Engineer: What is the target, and where is its site?

Analyst: It is a TriTu family immunity protein from Capnocytophaga, possibly just one domain. The site spans several strands and adjoining loops, mixing acidic, basic and hydrophobic side chains. Every structure and binding effect here is computed, and none is measured.

Engineer: The target sequence is: MNTLSMIDVEPFIKEVLEKKIPEENIRSFGEHNQGIVVDFETETHLKRFTVWRDYLRCDYEALCIATDELSVYESEEFDNVEQLIGIFDRFYHNVSPSS

The starting binder, an antibody Fv numbered sequentially along each chain, is: VH: QVQLKESGPGLVAPSQSLSITCTVSGFSLTDNAVHWVRQPPGKGLEWLGIITRRGNTDYDSALMSRLSISKDNSKSQVFLKMNSLQSTDTAMYYCASKDYFSFHGLDYWGQGTLVTVSA VL: DVLMTQTPLSLPVSLGDQASISCRSSQIPLNKIDELAFEWYLQKPGQSPKLLIYKVSNRFSGVPDRFSGSGSGTDFTLKISGVEAEDLGVYYCFQKIDGTGTFGGGTQLEIK

Here is the predicted structure of the unmutated complex.
Amino acid sequence: MNTLSMIDVEPFIKEVLEKKIPEENIRSFGEHNQGIVVDFETETHLKRFTVWRDYLRCDYEALCIATDELSVYESEEFDNVEQLIGIFDRFYHNVSPSS
Amino acid sequence: QVQLKESGPGLVAPSQSLSITCTVSGFSLTDNAVHWVRQPPGKGLEWLGIITRRGNTDYDSALMSRLSISKDNSKSQVFLKMNSLQSTDTAMYYCASKDYFSFHGLDYWGQGTLVTVSA
Amino acid sequence: DVLMTQTPLSLPVSLGDQASISCRSSQIPLNKIDELAFEWYLQKPGQSPKLLIYKVSNRFSGVPDRFSGSGSGTDFTLKISGVEAEDLGVYYCFQKIDGTGTFGGGTQLEIK
């Protein structure tokens, strides 16, 4: 049984997330002291997804472009990479559910 | 560096119109919203309205019949127009914005421009 | 229309004291996102306002950790532990929900 280690899987996580977002929509994709942050946009929202190395936690938030107001602000813990990817997929797709 | 600078008429007669220009540098108006805020002398801050990066506007409900906000993205300018001025419209007028891709509040402010409404 | 009521209007303190400023919104937030649309600003004499706190409790970059924000629903508080001379000025709460922004009336922090 393997314990999740972010330092070992971080390059894989970066590659997976980068492939899920059209390259032209990525505004920045970088590292901070304690993990990864990706800033990207969709047709309707500006989005930030942060993965914390030491806490096995992600934070995600979205700003509605039409109103310039916060529309998503969440924090979730994860136990493995599959859970993290699932959280990202829900975040990526659920900010414009009614169109 | 992000900068905002207001330019206005200084002195305006009652019943006339006010026009103020906010010139921005260091960011694009296609990426950032701009707010207008005023402060009557010796009094508190009053939010006037916003123009979003897509050009959508919202105004303070009490003033909306007299306010118009517009912009020219290519000139990096945001315009505030207020009609039917009264002495109570005397104030320091500010434009303000958020940093690009910011989930913060208003972290950039102009110096303000004083407008006096007096006969 | 939203009304933001700040108390007190004037707050005289000695250096090193704790200060507490309250802000009450007349608008009940519909959800957590609307509740998070709450900020604190400081305006020092002769200056433009500066952002201190956003999303109720998050300090803006460069703001000392003696500043803390809290609150929920309609009631919000800014606390300053160990007031310093550079903290003097007028504090404003701000909320923007559904296209409408509103500042509180302001609280002047001053040395007694």
């Amino acid at each position: 049984m393997n314990t999740l280690s972010m330092i070992d899987v971080e390059p894989f996580i970066k590659e997976v997330l980068e492939k899920k977002i059209p390259e032209e929509n990525i505004r920045s994709f970088g590292e901070h002291n304690q993990g990864i942050v990706v800033d990207f946009e969709t047709e309707t929202h500006l989005k930030r997804f942060t993965v914390w190395r030491d806490y096995l936690r992600c934070d995600y938030e979205a700003l509605c472009i039409a109103t310039d107001e916060l529309s998503v602000y969440e924090s979730e813990e994860f136990d493995n990479v599959e859970q993290l990817i699932g959280i990202f997929d829900r975040f990526y797709h659920n900010v414009s559910p009614s169109s | 560096q992000v900068q905002l600078k207001e330019s206005g008429p200084g002195l305006v007669a009652p019943s006339q119109s006010l026009s103020i220009t906010c010139t921005v540098s260091g960011f694009s108006l296609t990426d950032n919203a701009v707010h207008w805020v005023r402060q009557p002398p010796g009094k508190g801050l009053e939010w006037l309205g916003i123009i979003t990066r897509r050009g959508n506007t919202d105004y303070d409900s009490a003033l909306m019949s007299r306010l118009s906000i517009s912009k020219d993205n290519s000139k990096s300018q945001v315009f505030l127009k207020m009609n039917s001025l009264q002495s109570t419209d005397t104030a320091m007028y500010y434009c303000a914005s958020k940093d690009y891709f910011s989930f913060h509040g208003l972290d950039y402010w102009g110096q303000g421009t004083l407008v006096t409404v007096s006969a | 229309d939203v009304l933001m009521t700040q108390t007190p209007l004037s707050l005289p303190v000695s250096l090193g004291d704790q200060a507490s400023i309250s802000c009450r919104s007349s608008q009940i937030p519909l959800n957590k996102i609307d509740e998070l649309a709450f900020e604190w600003y400081l305006q020092k004499p002769g200056q433009s306002p500066k952002l201190l706190i956003y999303k109720v409790s998050n300090r803006f970059s460069g703001v000392p950790d003696r500043f803390s924000g809290s609150g929920s629903g309609t009631d919000f508080t800014l606390k300053i532990s160990g007031v310093e001379a550079e903290d003097l000025g007028v504090y404003y709460c701000f909320q923007k929900i559904d296209g409408t922004g509103t500042f509180g009336g302001g609280t002047q922090l001053e040395i007694k």

That is our initial baseline. Heavy Asp31 forms a salt bridge with target Arg27, which heavy Tyr100 also hydrogen-bonds to and lies against. Should heavy p.Asp31Lys + heavy p.Tyr100Phe go into affinity maturation?

Analyst: No; predicted binding falls sharply, with no reliable pose. Lysine probably repels Arg27, and phenylalanine lacks the hydrogen-bonding hydroxyl. Either could be responsible.

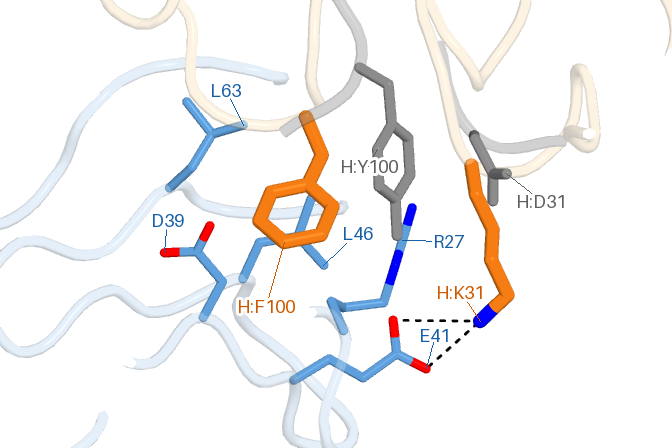
Heavy p.Asp31Lys + heavy p.Tyr100Phe near target Arg27, Asp39 and Glu41, with old side chains gray, new ones orange and target residues blue. Each close-up shows one of several predicted models, with close polar atoms joined by dashes; some don't hold up in repeat predictions, and the text doesn't count them.

Engineer: Heavy Arg54 hydrogen-bonds to target Glu43's backbone and rests on Ile65. Light Leu36 lies against target Leu70 and Tyr73. Is heavy p.Arg54Trp + light p.Leu36Arg predicted to strengthen or weaken binding?

Analyst: To weaken it greatly, leaving the pose uncertain. Rigid tryptophan may not reach the backbone as arginine does, and the other substitution puts charge on a hydrophobic patch.

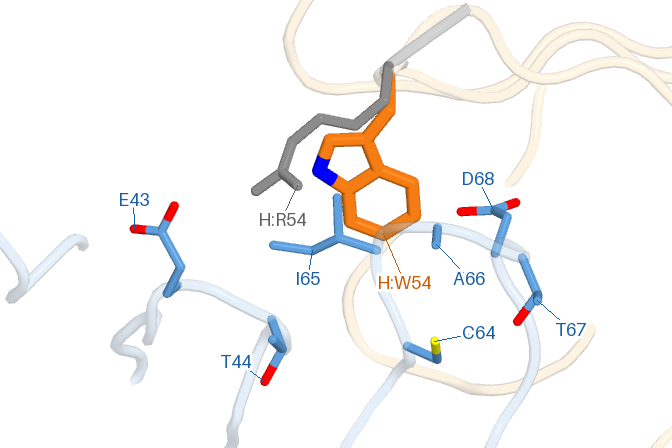
Heavy p.Arg54Trp, overlaid on the baseline pose, near target Glu43, Thr44 and Ile65.

Engineer: Light Lys55 pairs with target Glu61 and lies along Leu70 and Tyr73, while light Lys96 pairs with target Glu69. Does light p.Lys55Met + light p.Lys96Asn bring stronger binding than the baseline's?

Analyst: No, predicted binding weakens drastically, and no dependable pose emerges. Neither neutral replacement can form a salt bridge, which suggests at least one of those charge pairs matters.

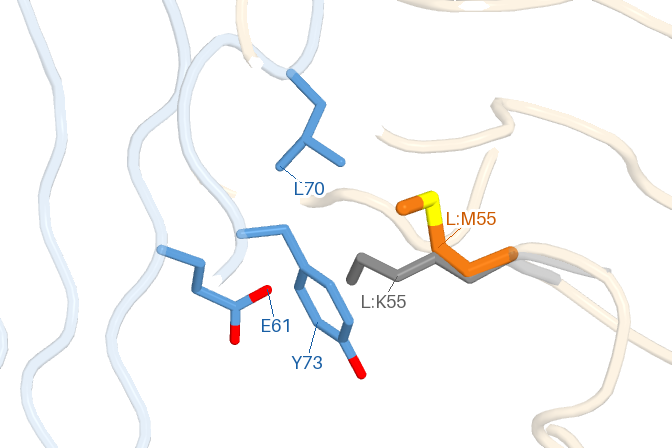
Light p.Lys55Met, overlaid on the baseline pose, near target Glu61, Leu70 and Tyr73.

Engineer: Heavy Ile50 grazes target Thr67 and Asp68. Heavy Phe103, in CDR-H3, sits against target Lys47, Arg48, Glu61, Ala62 and Leu63. Does heavy p.Ile50Leu + heavy p.Phe103Val reduce the hold on the target?

Analyst: Yes, the predicted hold is reduced, and the binder's placement is unclear. Valine is probably too small to cover the ring's surface, though this design cannot separate the substitutions.

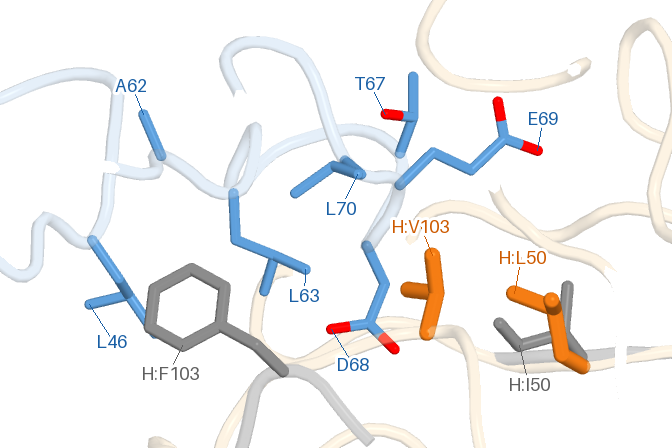
Heavy p.Ile50Leu + heavy p.Phe103Val, overlaid on the baseline pose, near target Ala62, Leu63, Thr67 and Asp68.

Engineer: Heavy Asn56 hydrogen-bonds to target Ala66's backbone. Light Asp98 makes a backbone hydrogen bond to target Glu69, with their negative charges close together. Is binding better after heavy p.Asn56Asp + light p.Asp98Gly, or not?

Analyst: Better, in the prediction, so this becomes the baseline. Gly98 keeps the backbone bond, while Asp56 only brushes Ala66. Heavy His35 gains a hydrogen bond to target Asp68, heavy Ile50 settles against that residue, and light Lys96 against Glu69. Heavy Lys98 loses its bond to Asp68's backbone. Relieved repulsion is a plausible cause, but neither substitution appears alone.

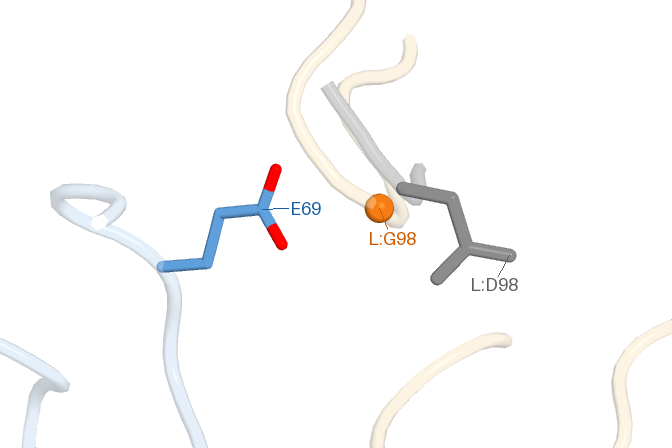
Light p.Asp98Gly beside target Glu69.

Engineer: Heavy Lys98 still forms a salt bridge with target Asp68. Heavy Phe101 contacts target Arg27, Asp39, Phe40, Leu46 and Lys47, with a backbone hydrogen bond to Arg48. Is heavy p.Lys98Phe + heavy p.Phe101Asp an improvement or a regression?

Analyst: A large predicted regression, without a trustworthy pose. Asp68 loses its charged partner, and a small acid likely cannot replace the ring's broad packing, even with basic residues nearby.

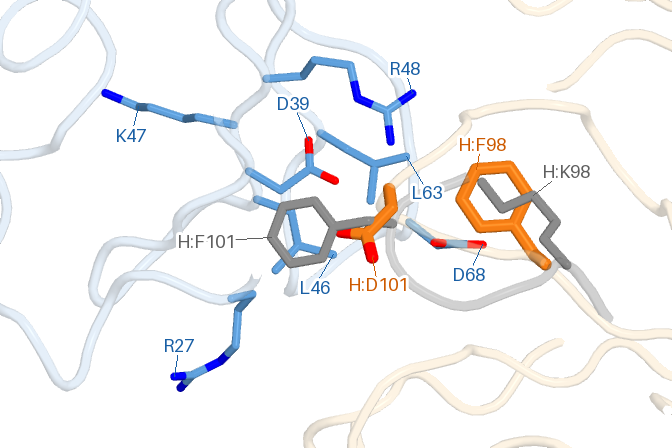
Heavy p.Lys98Phe + heavy p.Phe101Asp, overlaid on the baseline pose, near target Arg27, Asp39, Leu46 and Asp68.

Engineer: Heavy Phe103 spans target Lys47, Arg48 and Glu61 through Leu63, whereas light Val56 has no consistent contact. Should heavy p.Phe103Leu + light p.Val56Ala go forward?

Analyst: No; it seems to undermine predicted binding severely, and the pose is unresolved. Leucine is hydrophobic but not flat, so shape may matter at 103. An indirect effect of Ala56 remains possible.

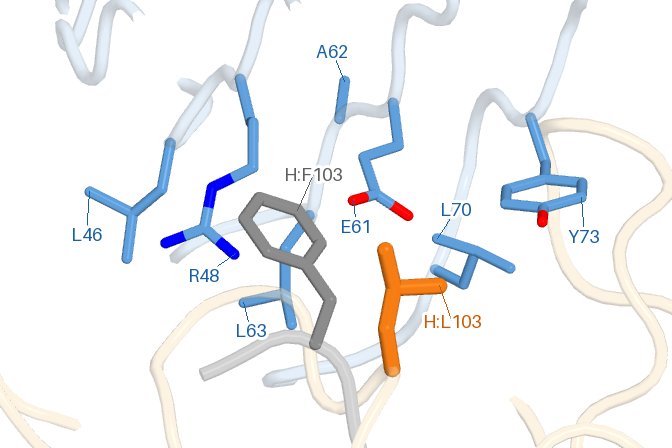
Heavy p.Phe103Leu, overlaid on the baseline pose, near target Arg48, Glu61, Ala62 and Leu63.

Engineer: Heavy Thr52, in CDR-H2, rests on target Thr67. Is heavy p.Thr52Ser predicted to strengthen or weaken binding?

Analyst: To strengthen it, making this the baseline. Serine rests on target Ala66 instead. This substitution stands alone, so it earns the credit; shedding a methyl group perhaps lets the two loops fit more closely.

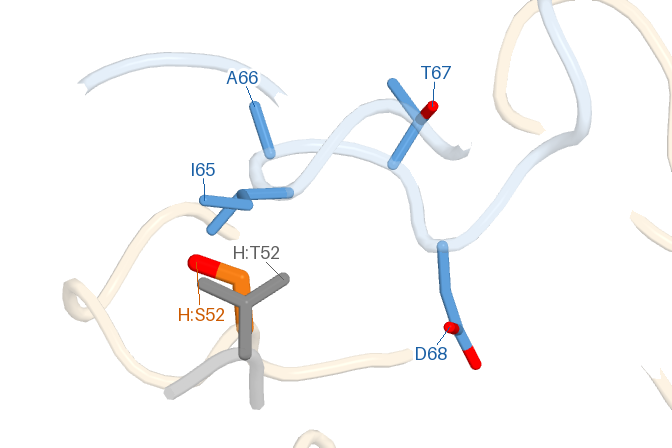
Heavy p.Thr52Ser beside target Ile65, Ala66, Thr67 and Asp68.

Engineer: Heavy Tyr100 now hydrogen-bonds to target Arg27 and Glu41 and lies against Arg27. Heavy Phe103 touches target Leu46 alongside its earlier partners. Does heavy p.Tyr100His + heavy p.Phe103Trp bring stronger binding?

Analyst: No, modelled binding weakens greatly, with no convincing pose. Histidine may be too short for tyrosine's bonds, and tryptophan too bulky for phenylalanine's space. Keeping both positions aromatic is apparently insufficient.

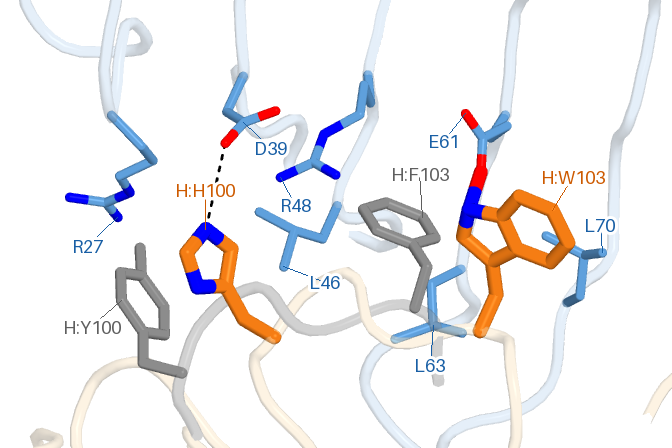
Heavy p.Tyr100His + heavy p.Phe103Trp near target Arg27, Leu46, Arg48 and Leu63.

Engineer: Heavy Phe101 lies among target Arg27, Asp39, Phe40, Leu46 and Lys47. Light Gly99 makes a backbone hydrogen bond to target Glu69. Does heavy p.Phe101Leu + light p.Gly99Ser loosen the hold?

Analyst: Yes, the predicted hold is much reduced, and the pose is doubtful. Leucine may underfill the ring's space, or serine may disturb a backbone shape that glycine permits.

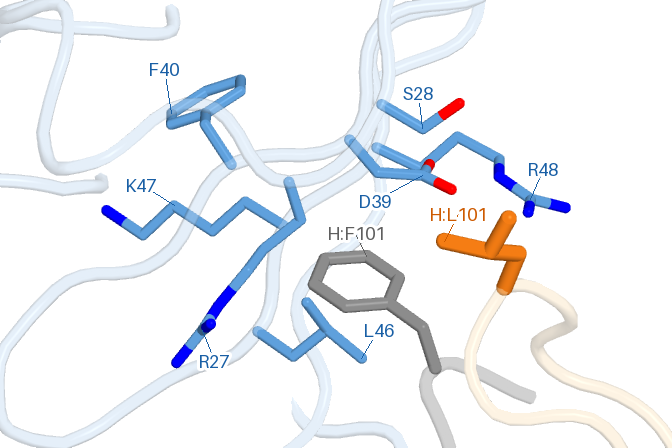
Heavy p.Phe101Leu near target Arg27, Asp39, Phe40, Leu46 and Lys47.

Engineer: Heavy Ile50 only skims target Thr67 and Asp68 in this baseline, and heavy Asp58 skims Thr67. Is binding better after heavy p.Ile50Leu + heavy p.Asp58Arg, or not?

Analyst: Better, as predicted binding goes, and it becomes the baseline. Both new residues add a faint touch on target Ala66, too little to explain the gain. Swapping negative charge for positive may suit this acidic region. Leu50 is tolerable here, which points toward Val103 in their earlier pairing.

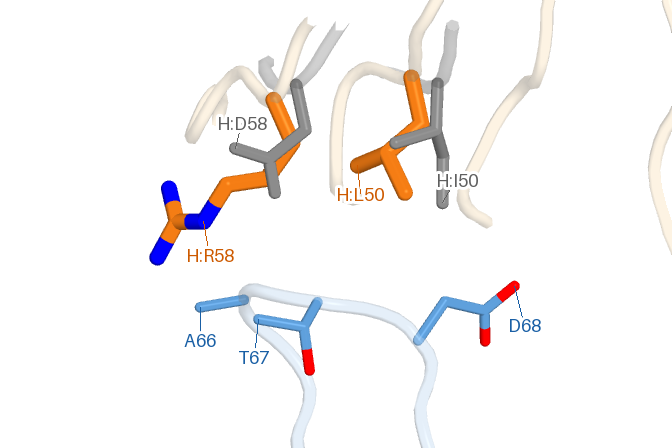
Heavy p.Ile50Leu + heavy p.Asp58Arg near target Ala66, Thr67 and Asp68.

Engineer: Light Phe38 makes no lasting contact. Light Lys96 hydrogen-bonds to target Thr67's backbone and lies against Glu69, forming a salt bridge. Is light p.Phe38Leu + light p.Lys96Arg an improvement or a regression?

Analyst: Neither; predicted binding is on par, so the baseline stays. Leu38 makes no lasting contact either. Arg96 keeps the bridge and the Thr67 bond and adds one to target Asp68's backbone. However, its packing against Glu69 disappears, as does light Gly98's bond there, so the changes may cancel.

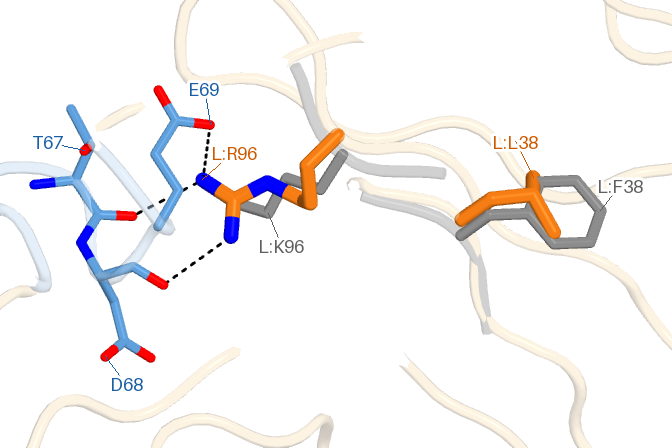
Light p.Phe38Leu + light p.Lys96Arg near target Thr67, Asp68 and Glu69.

Engineer: Light Ile33 lies along target Leu70, Ser71, Val72 and Tyr73, and light Lys96 again holds Thr67 and Glu69. Should light p.Ile33Val + light p.Lys96Arg go into affinity maturation?

Analyst: Optional; predicted binding seems unaffected, and the baseline stands. The shorter valine loses Tyr73 but keeps the rest, suggesting that contact is dispensable. Arg96 makes the same trade as before.

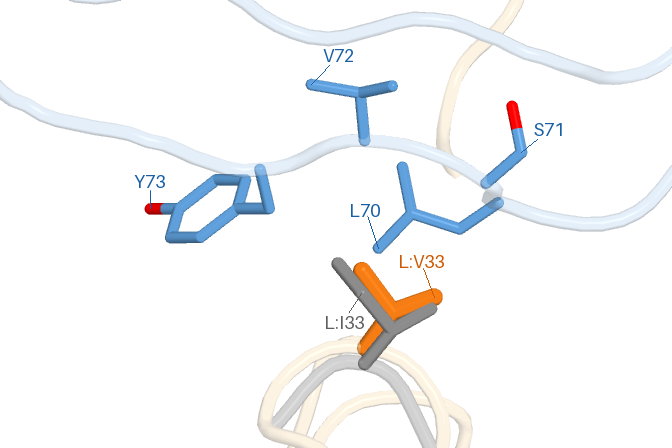
Light p.Ile33Val beside target Leu70, Ser71, Val72 and Tyr73.

Engineer: Heavy Phe103 covers target Lys47, Arg48 and Glu61 through Leu63, and light Gly98's backbone bonds to target Glu69. Is heavy p.Phe103Gln + light p.Gly98Ser predicted to strengthen or weaken binding?

Analyst: To weaken it greatly. Ser98 keeps the backbone bond, but Gln103 retains only Glu61 and Leu63. Heavy Tyr100 loses target Glu41, and heavy Phe101 loses Phe40 and Lys47. Heavy Arg53 sits near the like-charged target Arg27, although heavy Lys98 regains its bond to Asp68's backbone. The ring at 103 may help seat the whole CDR-H3 loop.

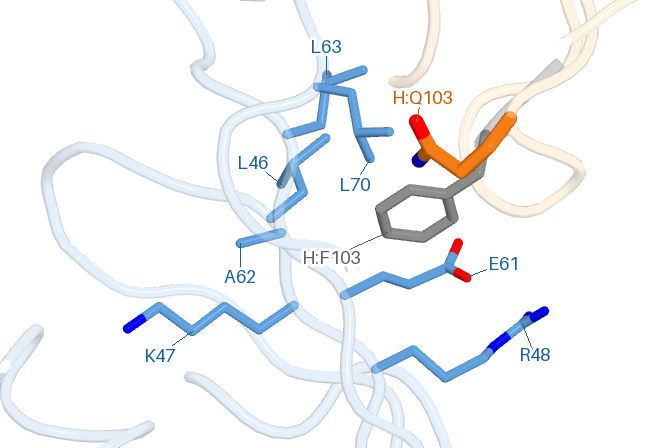
Heavy p.Phe103Gln near target Lys47, Arg48, Glu61, Ala62 and Leu63.

Engineer: Light Leu30 has no regular target contact, while light Lys96 engages target Thr67 and Glu69. Does light p.Leu30Thr + light p.Lys96Arg bring stronger binding?

Analyst: No; predicted binding matches the baseline, which remains. Thr30 has no regular contact either. Arg96 again keeps the salt bridge and gains Asp68's backbone as light Gly98's bond goes. Lysine and arginine look interchangeable here.

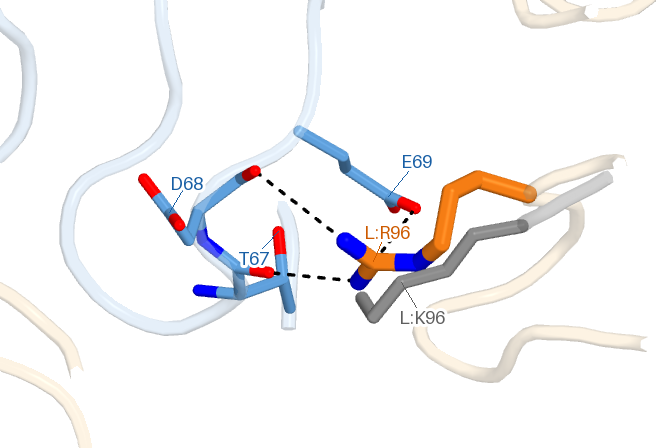
Light p.Lys96Arg near target Thr67, Asp68 and Glu69.

Engineer: Which design is best overall?

Analyst: The one carrying heavy p.Ile50Leu + heavy p.Thr52Ser + heavy p.Asn56Asp + heavy p.Asp58Arg + light p.Asp98Gly. It is predicted to bind far better than the start, with moderate confidence in the interface. Its sequence is: VH: QVQLKESGPGLVAPSQSLSITCTVSGFSLTDNAVHWVRQPPGKGLEWLGLISRRGDTRYDSALMSRLSISKDNSKSQVFLKMNSLQSTDTAMYYCASKDYFSFHGLDYWGQGTLVTVSA VL: DVLMTQTPLSLPVSLGDQASISCRSSQIPLNKIDELAFEWYLQKPGQSPKLLIYKVSNRFSGVPDRFSGSGSGTDFTLKISGVEAEDLGVYYCFQKIGGTGTFGGGTQLEIK

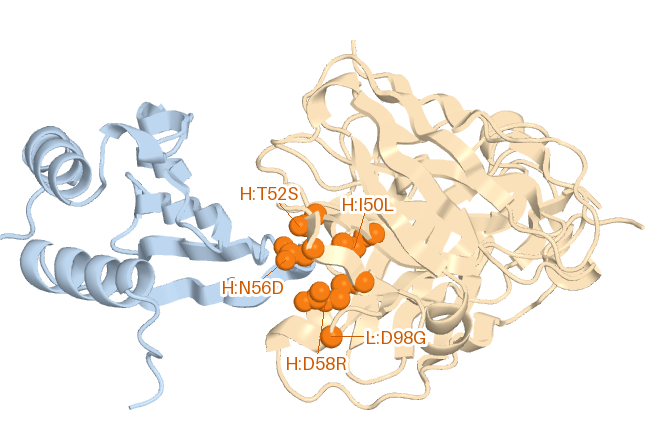
The whole final complex, with the target pale blue, the binder pale orange and side chains differing from the start as orange spheres.

Engineer: What does this target want from a binder?

Analyst: The predictions favor an aromatic CDR-H3: heavy Tyr100 against target Arg27 and Glu41, heavy Phe101 against Phe40, Leu46 and Lys47, and heavy Phe103 over Arg48 and Glu61 through Leu63. They favor positive partners for the target's acids: heavy Lys98 for Asp68, light Lys55 for Glu61, and lysine or arginine at light 96 for Glu69.

Around target Ile65 and Ala66, they favor a small serine at heavy 52 and keeping heavy Arg54, which reaches Glu43's backbone. Hydrophobic side chains at light 33 and 36 suit the Leu70 to Tyr73 strand, and glycines at light 98 and 99 suit Glu69.

They argue against resizing the rings, neutralizing the salt bridges, or placing an acid beside Glu69 or a charge at light 36. Apart from Ser52, these preferences rest on paired substitutions, so each position's share is an inference.